# Designing a minibinder against a bacterial OmpA family protein

The target, an OmpA family protein: MELGLAGAKLTSSEIYTQLKASGHVSIYGIYFDFDKADIKPESEPTLREIAKFLKENPHIKLYVVGHTDNVGKLEYNMELSRRRAEAVVRELTEKYGISKDRLRAFGVGPLAPVSSNSTEEGRAKNRRVELVEQ

The starting binder: SSSFRDELYDIVREQRASVERNNISEELKKAAKKIVKEAKNVGEGDLFKLFLKLLKFIRQFAKARNEAAAAEEAKKKKQ

Backbone model:
Amino acid sequence: MELGLAGAKLTSSEIYTQLKASGHVSIYGIYFDFDKADIKPESEPTLREIAKFLKENPHIKLYVVGHTDNVGKLEYNMELSRRRAEAVVRELTEKYGISKDRLRAFGVGPLAPVSSNSTEEGRAKNRRVELVEQ
Amino acid sequence: SSSFRDELYDIVREQRASVERNNISEELKKAAKKIVKEAKNVGEGDLFKLFLKLLKFIRQFAKARNEAAAAEEAKKKKQ
């Protein structure tokens, strides 16, 4: 019997595959506390894989796009998602050495959901950071 | 804010230039021209609507570029 944590791991190869298949990839392994834009340490494995992907593909430039669910005020969520995307860019540039000109941060709050906000499962899918190929 | 507006205009300009440079399809060129036209007339309240359209376009354009690159690699391997 094998016990695995398969669904939680994102690799540089999977980022490449999804990005080339659709032009974007949703990232769920970057964690923030409620109402905060500081990146939690549990996010390091995911950030390391994103950085590895970017180093292996030096000509790729990304938009880093923050998303929220629909809970709370629109304008607040627009700002929170922007700050979270900016924090991701700062980690990648300052801690992992990715050139600043390869990354641009944006926040769209709840305006581009990938699932219904009527259930917690859908809201969890909407709370994400997205990488979009430039 | 004016910073967000400036960033959107920069992206719109770059996407238009990239579509013309890549010349992948007339549909993408037409879509890029429409986004540029909308960006010229957008008011403050419509900036997020413009951004969502631009994001959708960027995703579609990236996919099309990747498909074209894959097709070119396949042709090179047929020698």

All structures and outcomes described here are computed from a structural model, so they are plausible predictions that no measurement has confirmed.

## The start of helix 3

What does L52V, in the binder's third helix, do? It comes out far ahead in the prediction and becomes the parent, the design on which further replacements are made. Both side chains rest against target L111, but binder S3 now hydrogen-bonds to target R82, and binder F4 meets target M78 and R82. The shorter valine may let helix 1 settle closer, although binder F48 and F51 give up some packing.

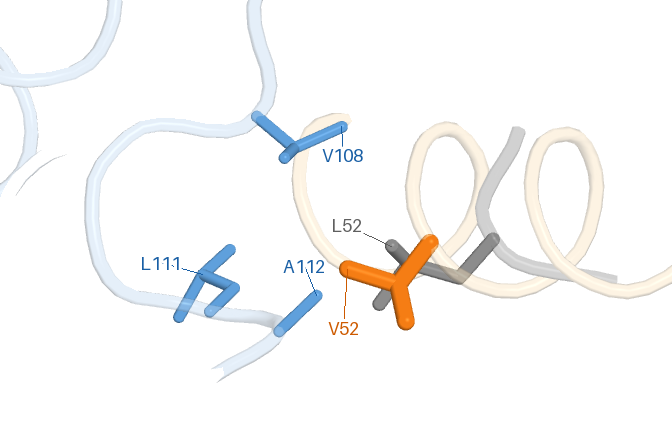
L52V beside target V108, L111 and A112, with the old side chain gray, the new one orange and target residues blue. Throughout, dashed lines are the polar contacts of just the one model drawn; a bond that most other predictions lack is treated as absent in the text.

What if E14D and F51E accompany the reversal V52L? This variant comes out far behind in the prediction. Binder D14 keeps the salt bridge to target R104, but position 51 loses target F106, and several helix 1 contacts disappear. Undoing the valine probably contributes, though the three effects cannot be separated.

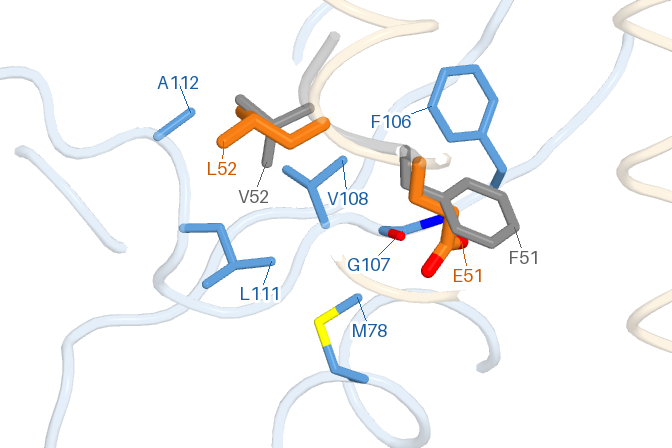
F51E and V52L near target M78, F106, L111 and A112.

## Along helix 3

How do F48A, R59F and K63H fare together? The prediction puts them far behind the parent, with no reliable placement on the target. In the parent, F48 lies against target L74, E75 and M78, R59 forms a salt bridge with target E130, and K63 touches target S22. Removing both a broad ring and a paired charge plausibly costs too much.

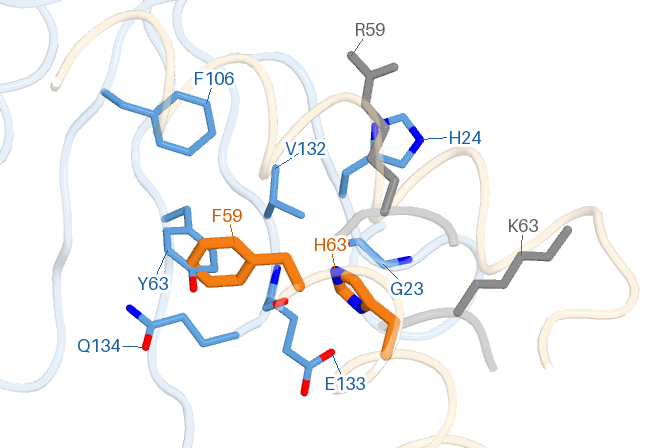
R59F and K63H, overlaid on the parent's pose, near target G23, H24 and V132.

And L55A, I58H and R59Q? They too come out far behind, and the model cannot position the binder with confidence. The parent's L55 and I58 cover a largely hydrophobic patch formed by target Y63, V65, F106, V108 and V132. Alanine would fill less space, histidine would add polarity, and glutamine cannot preserve arginine's salt bridge.

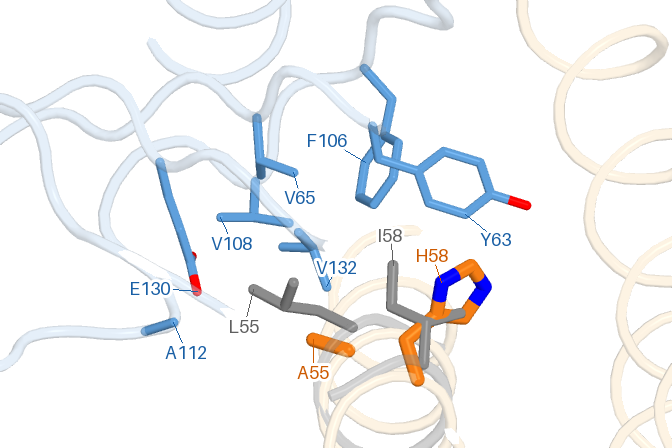
L55A and I58H, overlaid on the parent's pose, near target Y63, V65, F106 and V132.

What happens with F48I alone? The variant falls far behind in the prediction. Isoleucine keeps target M78 and reaches L111, but leaves target L74 and E75, while binder S3 and F4 lose their hold on target R82. Being hydrophobic is apparently not enough here; the ring's reach along the target helix seems to matter.

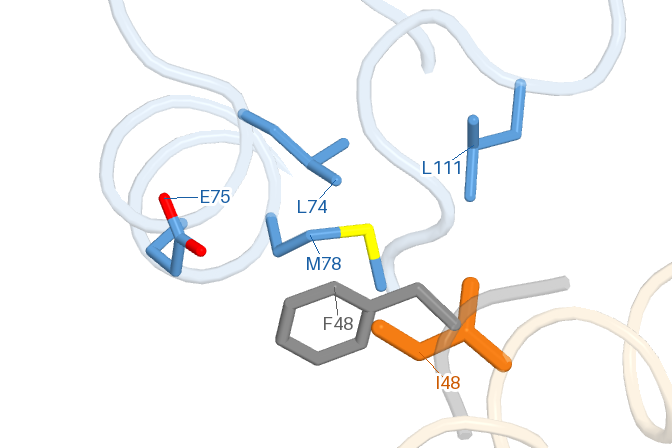
F48I among target L74, E75, M78 and L111.

Where do S3A, E7D and I58K leave the design? Far behind in the prediction, without a dependable pose. In the parent, S3 hydrogen-bonds to target R82 and E7 forms a salt bridge with it. The replacements remove that hydroxyl, shorten the acid and bring a charge to the hydrophobic patch, any of which could hurt.

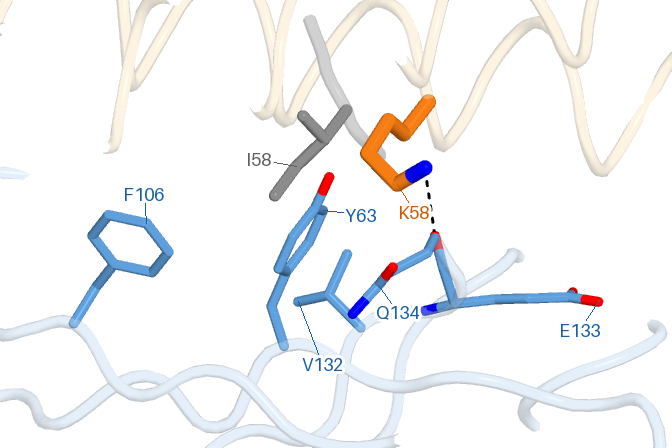
I58K near target Y63, F106 and V132.

Suppose the only replacement is I58F: what then? It comes out far behind the parent, and no convincing complex is predicted. Binder I58 fits among target Y63, F106 and V132. Since phenylalanine is also hydrophobic, its bulk or flat shape is the likely difficulty.

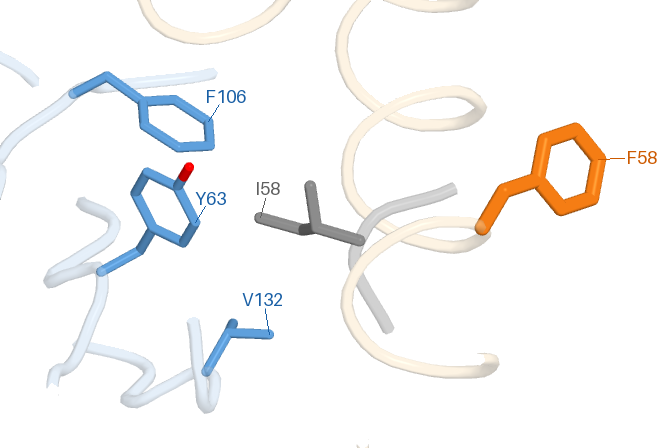
I58F, overlaid on the parent's pose, against target Y63, F106 and V132.

## Helix 1 and the edges of the interface

What do D10E, L28F and A69E, one in each helix, produce? This variant comes out ahead in the prediction and becomes the parent, carrying V52 with it. Binder D10 only grazes target R104, whereas the longer E10 forms a salt bridge, and nearby binder E14 gains a hydrogen bond to target Y63. Binder F28 makes no lasting target contact, and E69 just brushes target K20. The new bridge is an appealing explanation, but it is not tested alone.

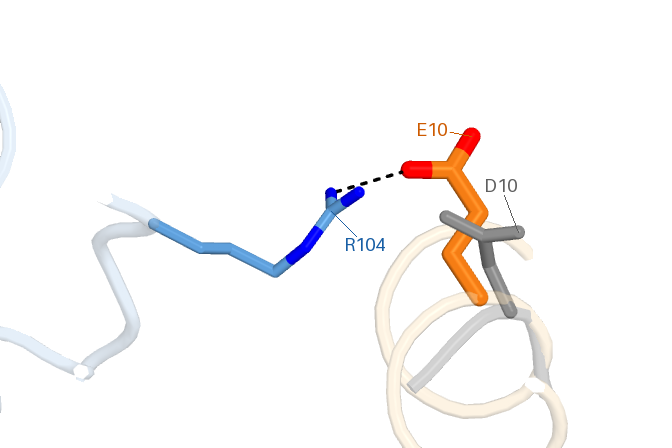
D10E beside target R104.

How does the new parent respond to F4I, F51R and N66D? The variant lands far behind in the prediction, its placement uncertain. It gives up the rings that meet target M78, R82 and F106. Also, the parent's N66 hydrogen-bonds to target K20, E133 and the backbone of L19; an aspartate side chain cannot donate such bonds and might repel E133.

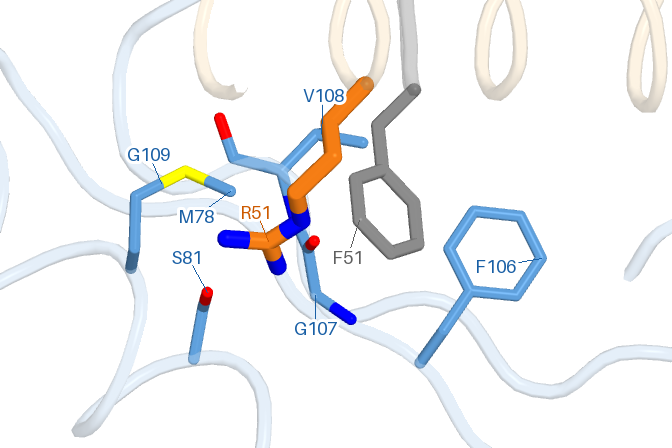
F51R, overlaid on the parent's pose, near target M78, F106 and V108.

## The middle of helix 3

What does F51E do by itself? It comes out behind in the prediction. Glutamate still lies against target F106 and also reaches V108, but binder F4 loses target M78. A charged group probably suits this nonpolar surface less well than a ring does, even when contact persists.

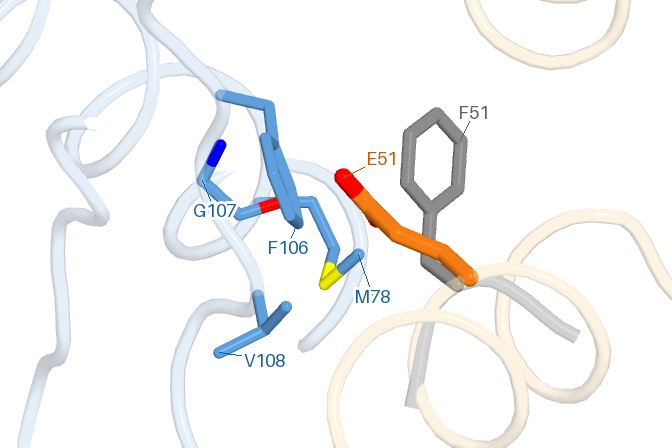
F51E beside target M78, F106 and V108.

What about L54I, which exchanges one isomer for another? The prediction places it far behind. Neither side chain touches the target steadily, yet binder F4 leaves target M78 and R82, and binder E7 shifts toward target R104 and F106. Direct contacts do not explain this result; altered packing within the binder might.

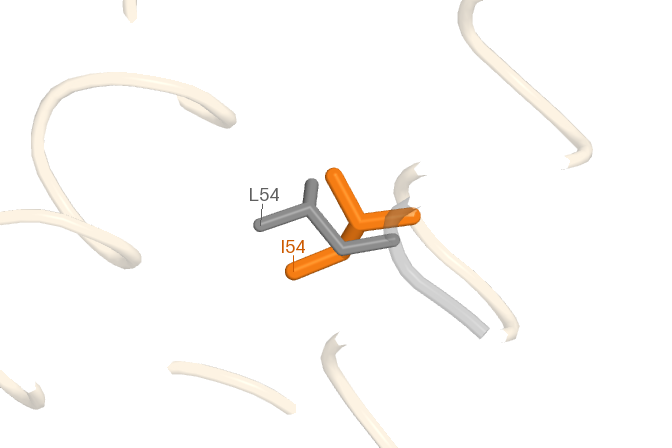
L54I, with no target residue close enough to be drawn.

## Across helices 1 and 3

How do F4T, Q15F and I58V compare with the parent? They come out far behind in the prediction. Binder T4 loses the ring's packing on target M78 and R82, and F15 cannot keep glutamine's hydrogen bond to target Y63. Binder V58 only skims target V132 and E133, suggesting that it underfills the space isoleucine occupies. Each loss could contribute.

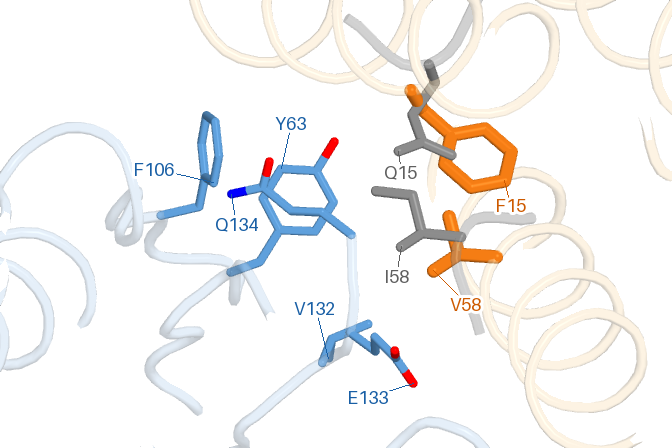
I58V and Q15F near target Y63, F106, V132 and E133.

What follows from F4L, F48Y and N66K? In the prediction, this variant ends up behind. Binder Y48 keeps the same partners as phenylalanine, consistent with a ring suiting that site, but L4 finds no steady partner. Binder K66 trades asparagine's hydrogen bonds for a salt bridge to target E133, which apparently does not offset the variant's losses.

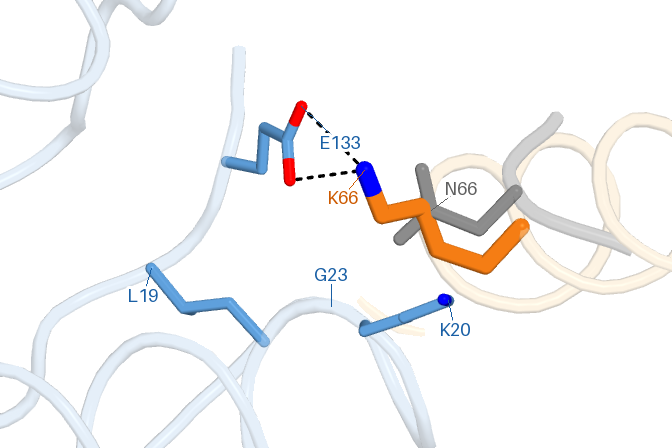
N66K among target L19, K20, G23 and E133.

Where would you place F4E, I58L and A62I? The prediction leaves them far behind and offers no trustworthy pose. Glutamate removes the ring at position 4, and leucine changes the branching at 58. The parent's small A62 sits against target G23 and E133, where isoleucine may lack room. Without a pose, these remain conjectures.

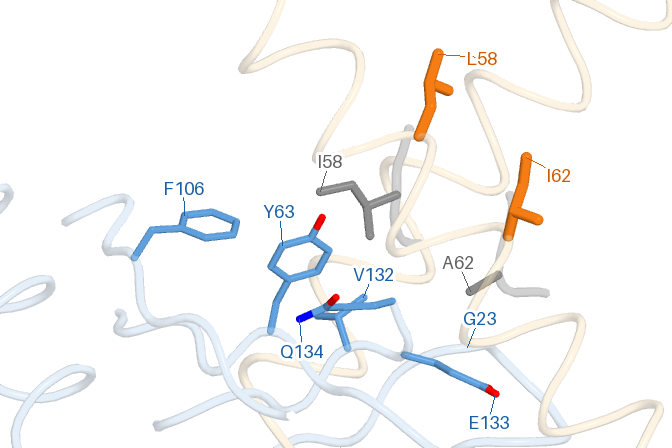
I58L and A62I, overlaid on the parent's pose, near target G23, Y63, V132 and E133.

And if F4E comes with K49R and L55I? This combination also comes out far behind in the prediction. Binder E4 makes no steady contact, even with the oppositely charged target R82, and R49 loses lysine's faint touch on target L111. Binder I55 retains target V65 and V108 but loses F106. Reduced packing at positions 4 and 55 is a reasonable reading.

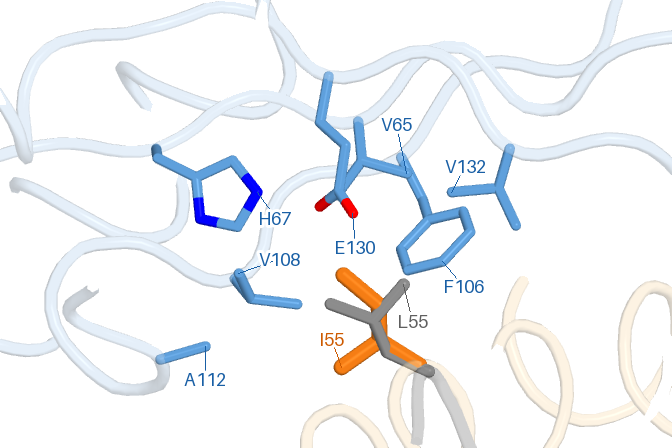
L55I near target V65, F106 and V108.

What becomes of a variant with I11V, F48N and V52P? It comes out far behind, with no credible binding arrangement predicted. The parent's I11 nestles against target Y63, R104 and F106, and valine offers less reach. Asparagine replaces the ring at 48 with a small polar group, while proline may distort helix 3 where V52 meets target V108 and L111.

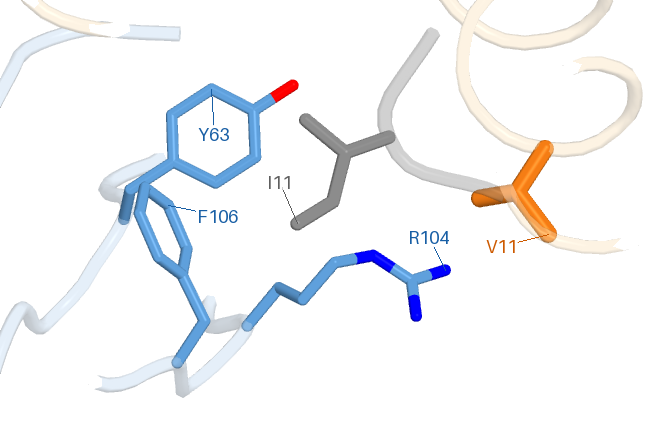
I11V, overlaid on the parent's pose, beside target Y63, R104 and F106.

## The whole interface

The best design carries L52V, D10E, L28F and A69E. It comes out far ahead of the starting binder, with a confidently predicted interface.

Its sequence: SSSFRDELYEIVREQRASVERNNISEEFKKAAKKIVKEAKNVGEGDLFKLFVKLLKFIRQFAKARNEAEAAEEAKKKKQ

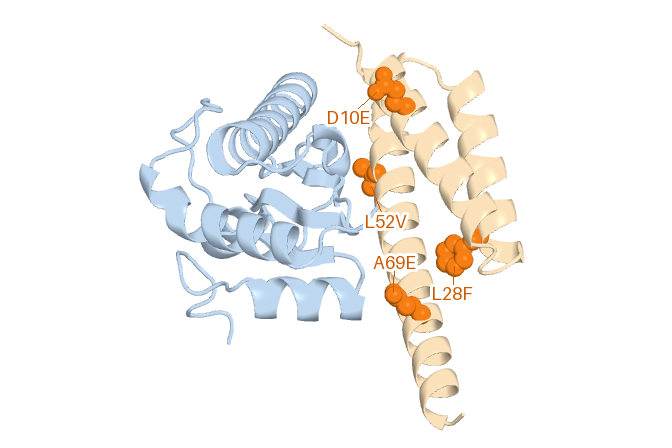
The final complex, with the target pale blue, the binder pale orange and the side chains changed by L52V, D10E, L28F and A69E as orange spheres.

So what does this target want from a binder? The predictions favor a closely fitted hydrophobic face, with binder I11, F51, L55 and I58 gathered around target F106. Single replacements support compact valine over leucine at 52, phenylalanine over isoleucine at 48, phenylalanine over glutamate at 51, and isoleucine over phenylalanine at 58. A ring at 4, against target M78 and R82, also appears useful, although it is never changed alone.

Around that face, the favored design places glutamates opposite arginines: binder E7 with target R82, and binder E10 and E14 with target R104. Binder R59 pairs with target E130, while the amides Q15 and N66 supply hydrogen bonds, the former to target Y63 and the latter around target K20 and E133.

The predictions argue against adding charge to the hydrophobic face or assuming that similar hydrophobic side chains are interchangeable. That caution extends to binder position 54, where leucine is strongly favored over isoleucine without any steady contact with the target.